A phenylalanine on one of the target's helices gave this site its character. Its aromatic ring lay beside a glycine and several aliphatic side chains, forming a greasy patch with more polar loops nearby. The target was the response regulator protein VraR, and its partner was a helical minibinder of 73 residues.

Here was the target: MPKIALVDDHFIVRQGLEFLLSTQNEIEVTGSFGNGQSLLDALNEKQIEPDLVLVDLVMPEMNGITLIQHIKEGFPHIKILVLTSYVDEEHVMSAMRVGADGYEMKDVEPEALMTSITRVLNGEKVIHEDAQHVMDVVITKPHILNKLSKRETEVLKEMAKGKTNKEIAETLFVSEKTIKTHVSHIFSKLQVNDRTQAAIYAMENNLI

And here was the starting binder: RLEEIKANLKKFKKAKKESKKEIKRLEKKLDKLDDDDDDDEIERLEFMLHRAENLYGWSDMFIGFAEKLKAKQ

In silico complex, binder last:
């Protein structure tokens, strides 16, 4: 019978998950913890031996990314299923980098959550489609940015700051005509249609 | 069985109501702040707001689950 531990700083969330999981004949909740350190202490003291830990990423003292890192360093056989409301690049990539085995959204239906738990226990990587999309974009992002010349990258950065072509030309000590040429090449290379889209792309890729 | 479901449902409904009130309180506080003067306070309140929204979302999901179980009785 698979053993599951829970980590969330909200007591009512832990109660709700325990209630939900208690309706399942095939699993046991072996521990329920209000913070990451108390889970780590229980693991280190061999008070629990979970097969899977459900981790909330957003906690006030030890965040879930740090917790996952510690668990995987000390207990690499324990499966980690992240359950979160966040799907941004920082959260997704950090969780996967430290060894999360699954990434699920909190709006998941209870039956789908149980399916995800079972699949992760069986060794599958279970990643919500929005999180997978973020990962796919990040993998291609450095390639696209490397297609921009050094000068085009400089122009894009100034453009994302809201500068006009004239202001960029003054900042970079070139003609406005030269800037217009760079902007046209940037649009083509990034496959965007206008200045606003290019600026959004730069901000989303941390150029500013 | 049915009593346990009803007891849990009551707890989840209470949590949903309380978190909704906290969301409204925090949104009101955030609306009053000046971006330039209170960066640390804005960050703190936004973190608290996110936590309240998380609790609301969890409570709502648990209510839906408990209602489905109740309907099967």
């Amino acid at each position: 019978m698979p053993k599951i531990a829970l980590v969330d700083d909200h007591f009512i969330v832990r109660q709700g998950l325990e209630f939900l999981l208690s309706t399942q004949n095939e699993i046991e909740v072996t521990g329920s913890f209000g913070n990451g350190q108390s889970l780590l202490d229980a693991l280190n003291e061999k008070q629990i031996e979970p097969d899977l830990v459900l981790v909330d990423l957003v906690m006030p003292e030890m965040n879930g990314i740090t917790l996952i890192q510690h668990i995987k360093e000390g207990f690499p056989h324990i499966k980690i299923l992240v359950l979160t409301s966040y799907v941004d690049e920082e959260h997704v990539m950090s969780a996967m980098r430290v060894g999360a085995d699954g990434y699920e959204m909190k709006d998941v239906e209870p039956e789908a959550l149980m399916t995800s738990i079972t699949r992760v226990l069986n060794g599958e990587k279970v990643i919500h489609e929005d999180a997978q999309h973020v990962m796919d974009v990040v993998i291609t992002k450095p390639h696209i940015l490397n297609k921009l010349s050094k000068r085009e990258t400089e122009v894009l950065k100034e453009m994302a700051k809201g500068k006009t072509n004239k202001e960029i030309a003054e900042t970079l000590f070139v003609s406005e005509k030269t800037i217009k040429t760079h902007v046209s090449h940037i649009f083509s290379k990034l496959q965007v249609n206008d200045r606003t889209q290019a600026a959004i792309y730069a901000m989303e890729n941390n150029l500013i | 069985r049915l009593e346990e479901i009803k007891a849990n449902l009551k707890k989840f409904k209470k949590a949903k109501k309380e978190s909704k009130k906290e969301i409204k309180r925090l949104e009101k506080k955030l609306d009053k702040l000046d971006d330039d003067d209170d960066d640390d306070e804005i960050e703190r309140l936004e973190f608290m707001l996110h936590r309240a929204e998380n609790l609301y979302g969890w409570s709502d999901m648990f209510i839906g689950f408990a209602e489905k179980l109740k309907a099967k009785q």

Every structure and outcome you will meet was predicted by a model, and none was measured in an experiment.

That phenylalanine was the target's F19. At the start, the binder surrounded it with I5, N8 and F12 from its first helix, and F65 and L69 from its second. The second helix also ran past the target's V13 and K106 to the loops carrying H10, V58 and Y86. Each candidate was made from the best design so far, which I'll call the current lead, and was compared with it.

The first candidate was F12→Y + F65→R. The binder's F12 had rested on the target's I12, G16 and F19, and its F65 on the target's F19, L20, T23 and P110. Predicted binding was reduced. Both new side chains lost F19, and the arginine also lost T23. Elsewhere, the binder's E4 replaced I5 against F19, M61 left the target's L20, and K68 lost its salt bridge to the target's E109. Polar groups probably suited this patch poorly, though the cost could not be divided between the mutations.

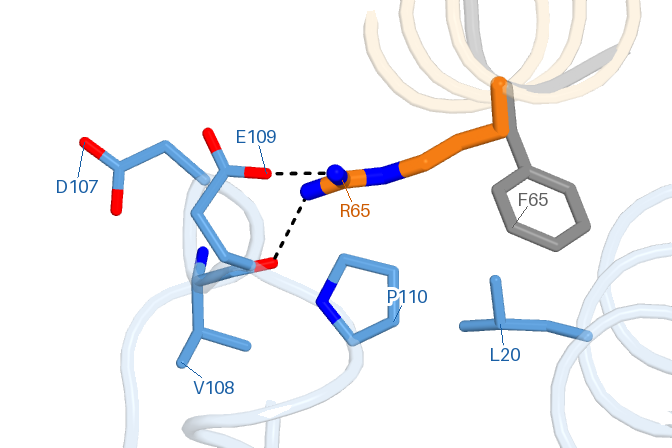
F65→R near the target's L20 and P110, with the old side chain in gray, the new one in orange and target residues in blue. Each close-up shows one of several predicted models, with close polar atoms joined by dashes; some don't hold up in repeat predictions, and the text doesn't count them.

Next came R51→E, a charge reversal in the second helix. The arginine had formed a salt bridge with the target's D9, and had both touched and hydrogen-bonded to its H10. The predicted effect was positive, and this candidate became the current lead. The glutamate gave up those interactions and put a negative charge close to D9, which would ordinarily be unfavorable. The contacts did not explain the gain.

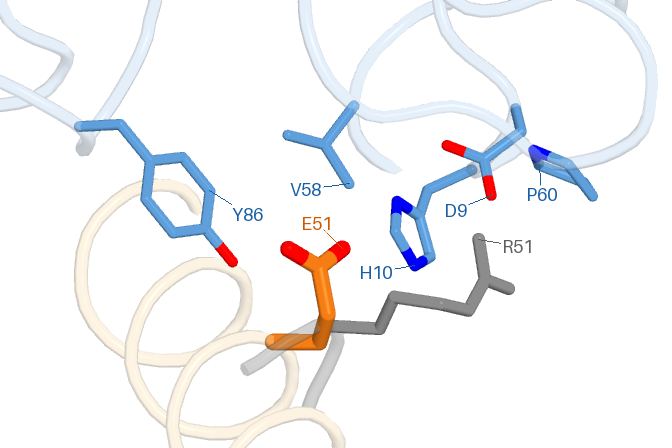
R51→E among the target's D9, H10, V58 and Y86.

One turn along that helix, N54→Q lengthened an amide side chain that, in the current lead, lay against the target's S85. Predicted binding was essentially unchanged, so the asparagine stayed. Glutamine leaned on the same serine, which suggested that there was room for an extra methylene but little to gain from it.

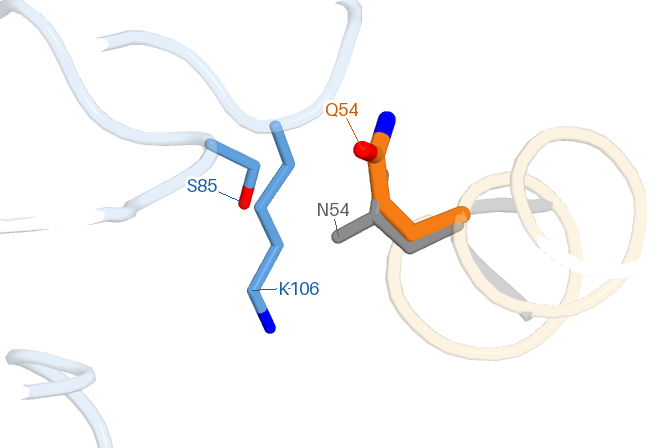
N54→Q beside the target's S85 and K106.

What about H50→F? This second-helix histidine had sat against the target's S85 and Y86, with a hydrogen bond to the serine. The predicted effect was neutral, and the mutation was left behind. Phenylalanine touched both residues without the hydrogen bond, so a ring covering this loop may have mattered more than the ring's polar atoms.

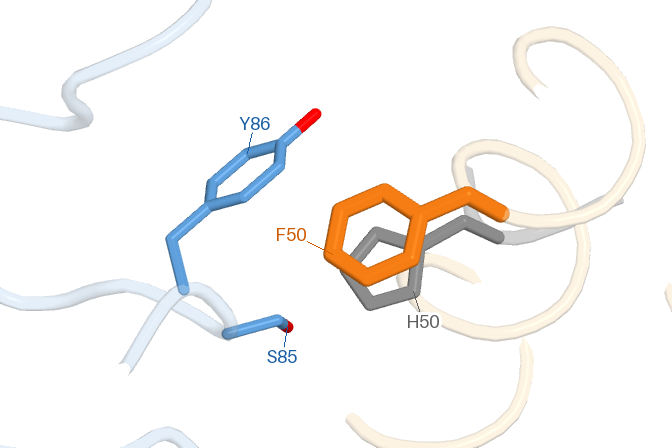
H50→F next to the target's S85 and Y86.

Back in the first helix, F12→K put a flexible, charged side chain in place of the ring that covered the target's I12, G16 and F19. The predicted effect was strongly negative. The binder could no longer be placed reliably on the target, so there were no new contacts to read. Glycine has no side chain and can leave a shallow hollow on a helix. A flat ring plausibly filled that space, where a lysine's charge would be costly to bury.

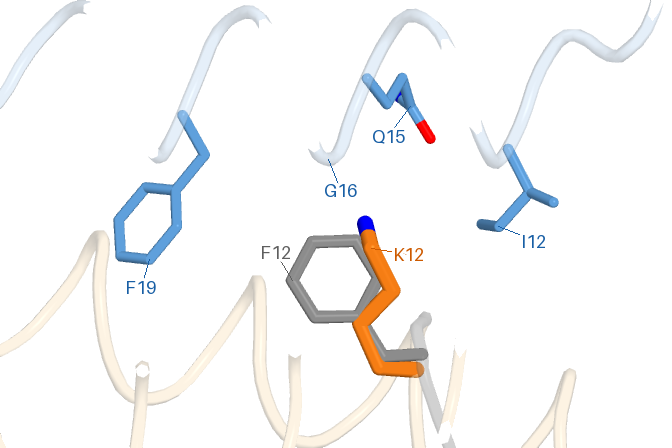
F12→K with the target's I12, Q15, G16 and F19.

The candidate W58→M + K68→R changed the second helix in two places. The tryptophan had reached the target's V13, L17, L83 and K106, while the lysine only grazed its E111. Predicted binding improved, and both mutations joined E51 in the current lead. Methionine kept V13 and K106 but let go of the leucines, and the binder's M61 slipped off the target's L20. Arginine formed a salt bridge with E111. That charge pair may have helped, or the flexible methionine may have fitted more easily, but this comparison could not separate them.

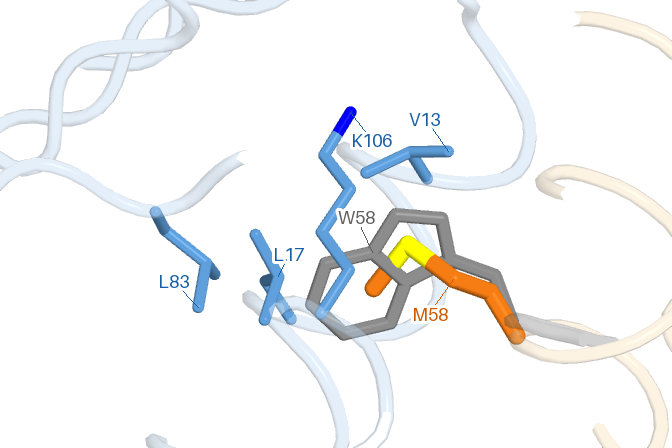
W58→M amid the target's V13, L17, L83 and K106.

Then I5→V + F12→S shortened two side chains in the first helix. Both original residues had touched the target's F19, and the ring had also covered its I12 and G16. This reduced predicted binding. Valine still reached F19, but serine found no lasting partner, and the binder's A66 lost its own contact with F19. The missing ring was the likelier cause, although the valine could have contributed.

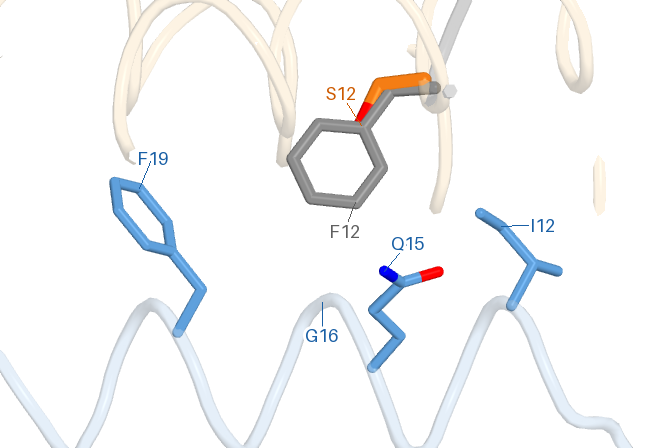
F12→S opposite the target's I12, G16 and F19.

With F12→L, the same ring over the target's I12, G16 and F19 was exchanged for a branched hydrocarbon. The effect on predicted binding was negative, and phenylalanine remained. Leucine reached only I12. Because this mutation came alone, it suggested that being hydrophobic was not enough here, and that the side chain needed the breadth to span the glycine and meet F19.

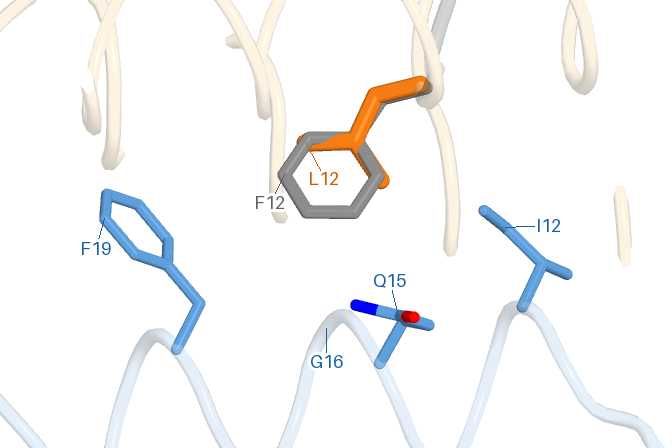
L12 and the original ring in F12→L, facing the target's I12, G16 and F19.

The candidate K11→L + N54→T changed one residue in each helix. The lysine had only brushed the target's I12 and Q15, and the asparagine had rested on its S85. Here the predicted effect was positive, and both mutations were carried forward. Leucine settled against Q15, while threonine hydrogen-bonded to S85 and touched both it and the target's K106. Other binder residues gained as well: N8 hydrogen-bonded to Q15, F12 touched Q15, and F47 reached the target's Y86. A closer fit along both helices was a reasonable explanation, with neither mutation earning the credit alone.

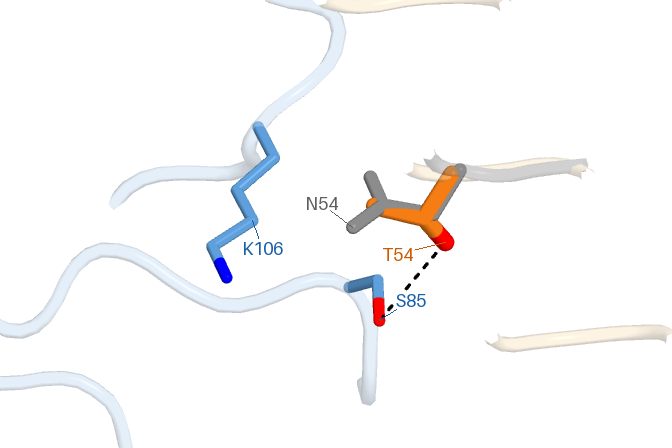
N54→T alongside the target's S85 and K106.

In the loop joining the binder's helices, D34→A removed the charge from a residue with no persistent target contact. Predicted binding stayed about level, and the current lead stood. Alanine found no partner either, as you might expect away from the interface.

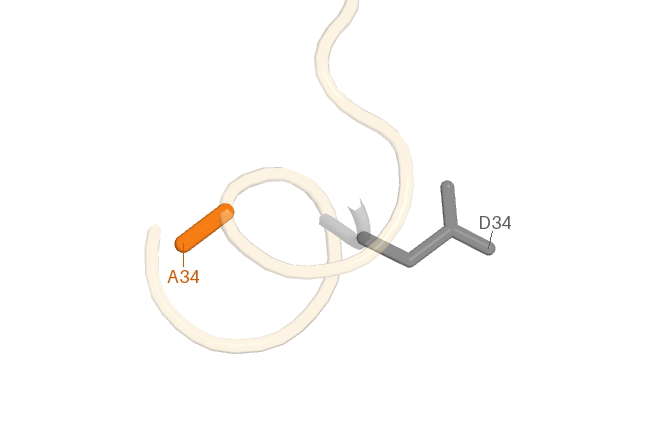
D34→A, with no target residue near enough to be drawn.

N8→Y brought a large ring into the first helix, where asparagine had hydrogen-bonded to the target's Q15 and touched its F19. There was no appreciable change in predicted binding, so N8 was retained. Tyrosine lay against both residues but lost the hydrogen bond. Meanwhile the binder's L11 gained the target's I12, and its F12 lost Q15. These gains and losses may simply have cancelled.

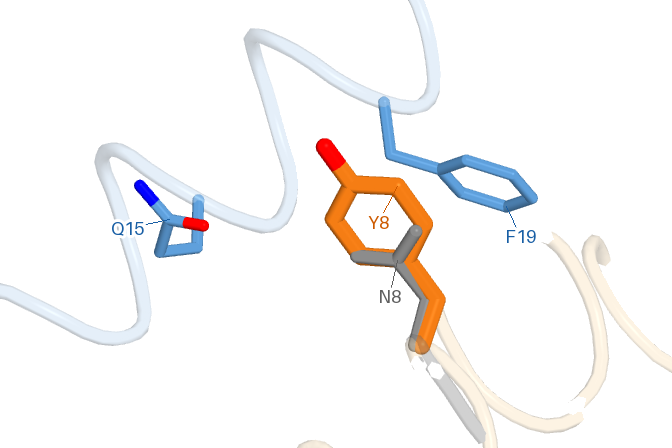
N8→Y by the target's Q15 and F19.

In A15→S + L33→A, the first-helix alanine had touched the target's I12, while the loop leucine had no regular partner on the target. The pair was neutral in its predicted effect and was not kept. Serine maintained the contact with I12, and the new loop alanine remained free. A side chain as small as serine apparently fitted at this edge of the patch, even with a hydroxyl.

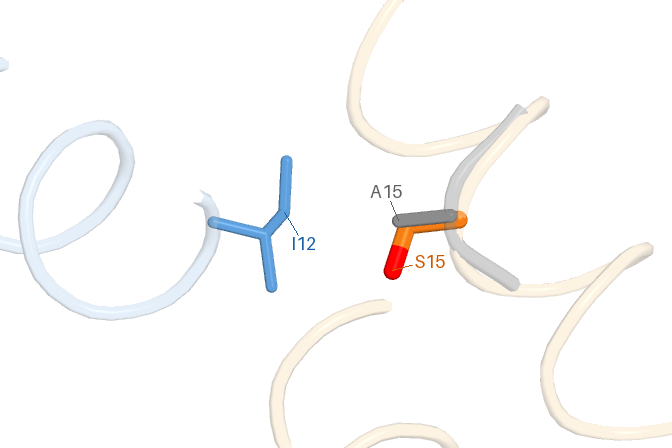
A15→S against the target's I12.

Then came D36→W + T54→V. The loop aspartate had made no stable contact, whereas the threonine had touched the target's S85 and K106 and hydrogen-bonded to the serine. Predicted binding was about the same, and the current lead stayed in place. Yet the tryptophan spread over a separate target surface, made of R151, V155, L172, V174, T178 and H182, and the binder's D35 gained a salt bridge to R151. Valine preserved the threonine's packing without its hydrogen bond. Perhaps a gain offset a loss, or perhaps neither mattered much. Either way, a larger footprint did not guarantee a better prediction.

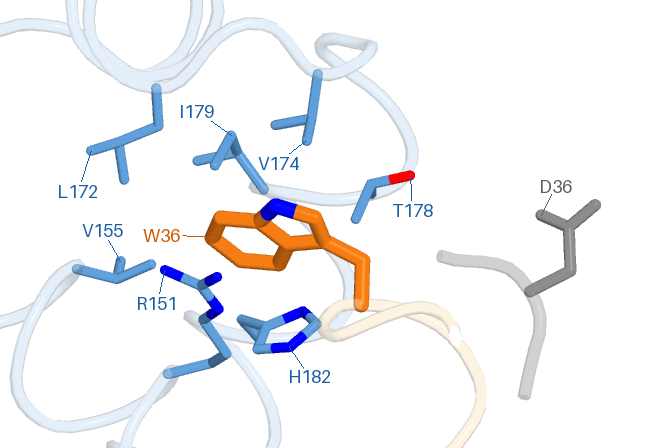
D36→W with target residues including R151, L172, V174 and H182.

Near the beginning of the second helix, D39→W replaced an aspartate that lay against the target's K180. The predicted effect was negligible, and the mutation was not adopted. Tryptophan made no consistent contact, which suggested that the original contact with K180 contributed little.

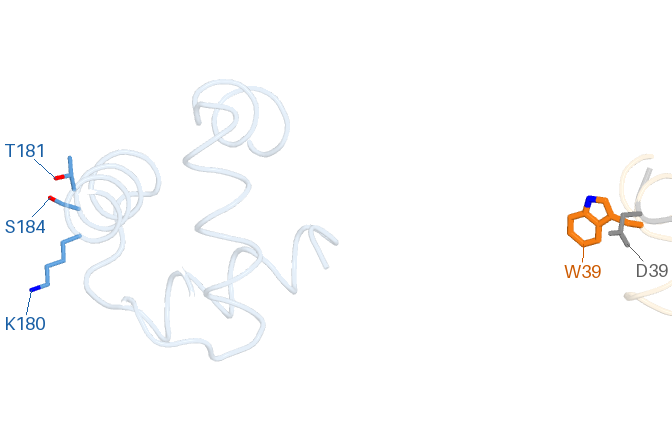
D39→W near the target's K180, T181 and S184.

L33→A + D39→E trimmed the unengaged loop leucine and lengthened the acid beside the target's K180. This left predicted binding effectively unchanged, and neither mutation went forward. Neither new residue held on to the target. Position 39 had now lost its contact both with and without a negative charge, at no evident cost, consistent with a peripheral role.

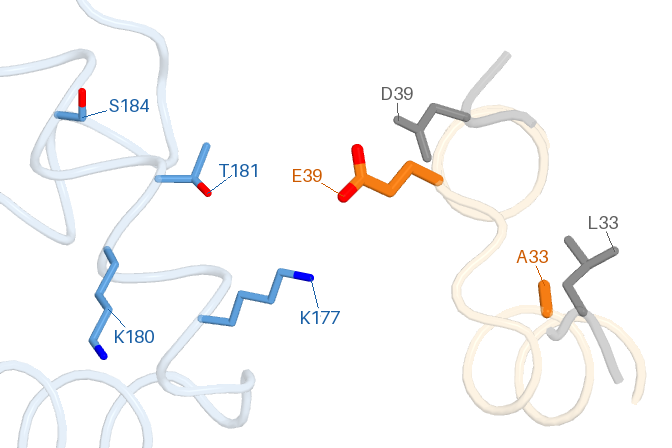
L33→A + D39→E, with the target's K177, K180, T181 and S184.

R68→K restored the starting residue where the binder's arginine had been salt-bridged to the target's E111. Predicted binding held steady, and the current lead kept its arginine. Lysine made no sustained contact, so the bridge looked dispensable in this setting. That weakened the case for it as the sole reason for the earlier paired gain.

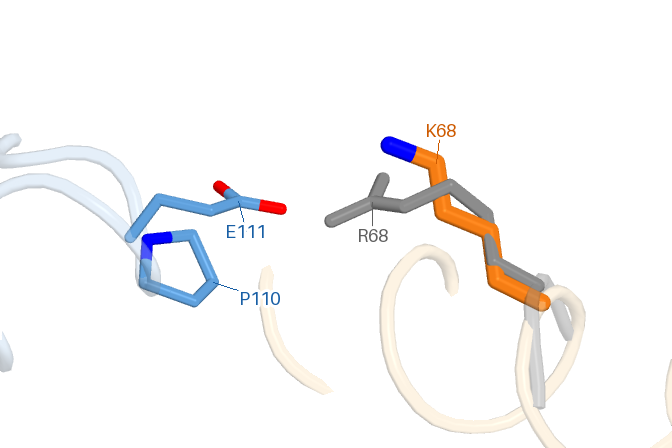
R68→K beside the target's P110 and E111.

M58→W reversed the other half of that pair, where methionine had touched the target's V13 and K106. The predicted effect was neutral, so methionine stayed. Tryptophan kept those contacts, added the target's I12, G16, L17 and L83, and hydrogen-bonded to the backbone of I12. The binder's E4 gained a hydrogen bond to the target's S22, and its M61 reached the target's D107 and V108, but its F62 lost L17. The site seemed to accommodate either hydrophobic side chain. Neither reversal, made in this later background, revealed why the pair had helped.

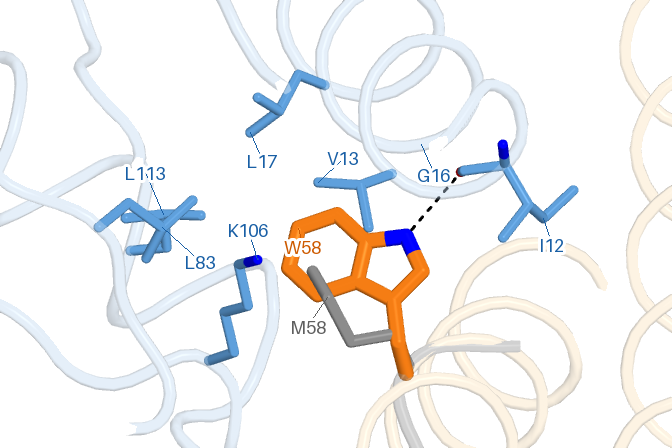
M58→W among the target's I12, V13, G16, L17, L83 and K106.

L11→S placed a small polar residue in the first helix, where leucine had leaned on the target's Q15. Predicted binding was much as before, and leucine was retained. Serine hydrogen-bonded to Q15 instead. Glutamine offers both a hydrocarbon stem and a polar tip, so one kind of contact may have stood in for the other.

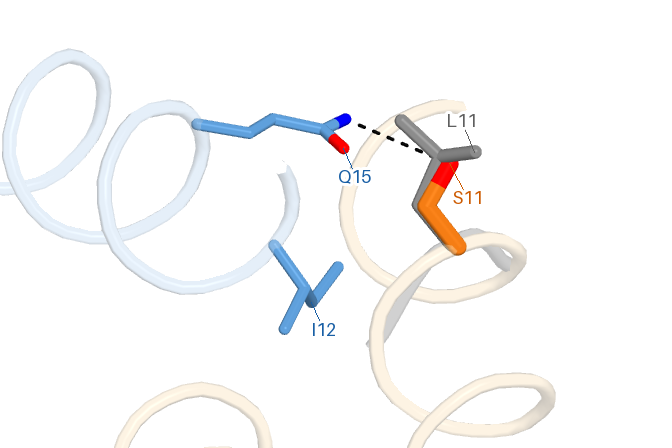
L11→S next to the target's I12 and Q15.

The best design overall therefore carried K11→L + R51→E + N54→T + W58→M + K68→R. Its predicted binding was greatly improved over the start, and its interface was modelled with confidence.

This was its sequence: RLEEIKANLKLFKKAKKESKKEIKRLEKKLDKLDDDDDDDEIERLEFMLHEAETLYGMSDMFIGFAERLKAKQ

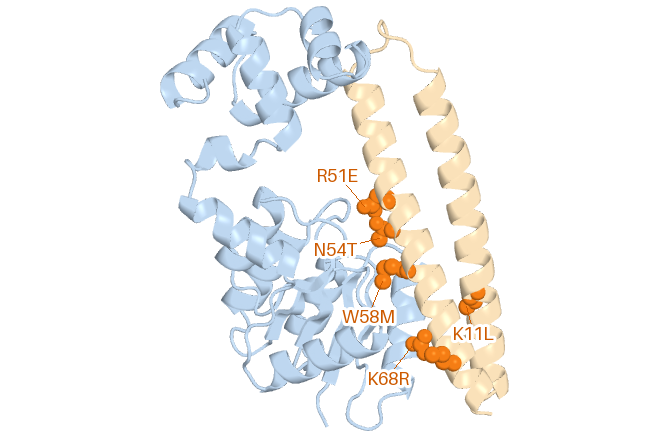
The whole final complex, with the target in pale blue, the binder in pale orange and side chains that differ from the start as orange spheres.

So what did this target want from a binder? Most clearly, the predictions favored phenylalanine at binder position 12, spanning the target's I12, G16 and F19. Leucine fell short, lysine fell far short, and the pairs containing tyrosine or serine also lost ground. Around that ring, the binder's I5, F62, F65, A66 and L69 supplied a hydrophobic face for the same target helix, though their individual contributions were not isolated.

Beyond that patch, the predictions favored glutamate over arginine at binder position 51, for reasons that remained unclear. They favored L11 together with T54, facing the target's Q15 and S85, and M58 together with R68. There was latitude, however: serine at 11, phenylalanine at 50, tryptophan at 58 and lysine at 68 each did about as well as the residue it replaced. Mutations in and near the binder's loop brought no net predicted benefit, even when they added contacts. What the predictions argued against was shrinking the aromatic cover over the target's G16 and F19, or putting a positive charge in its place.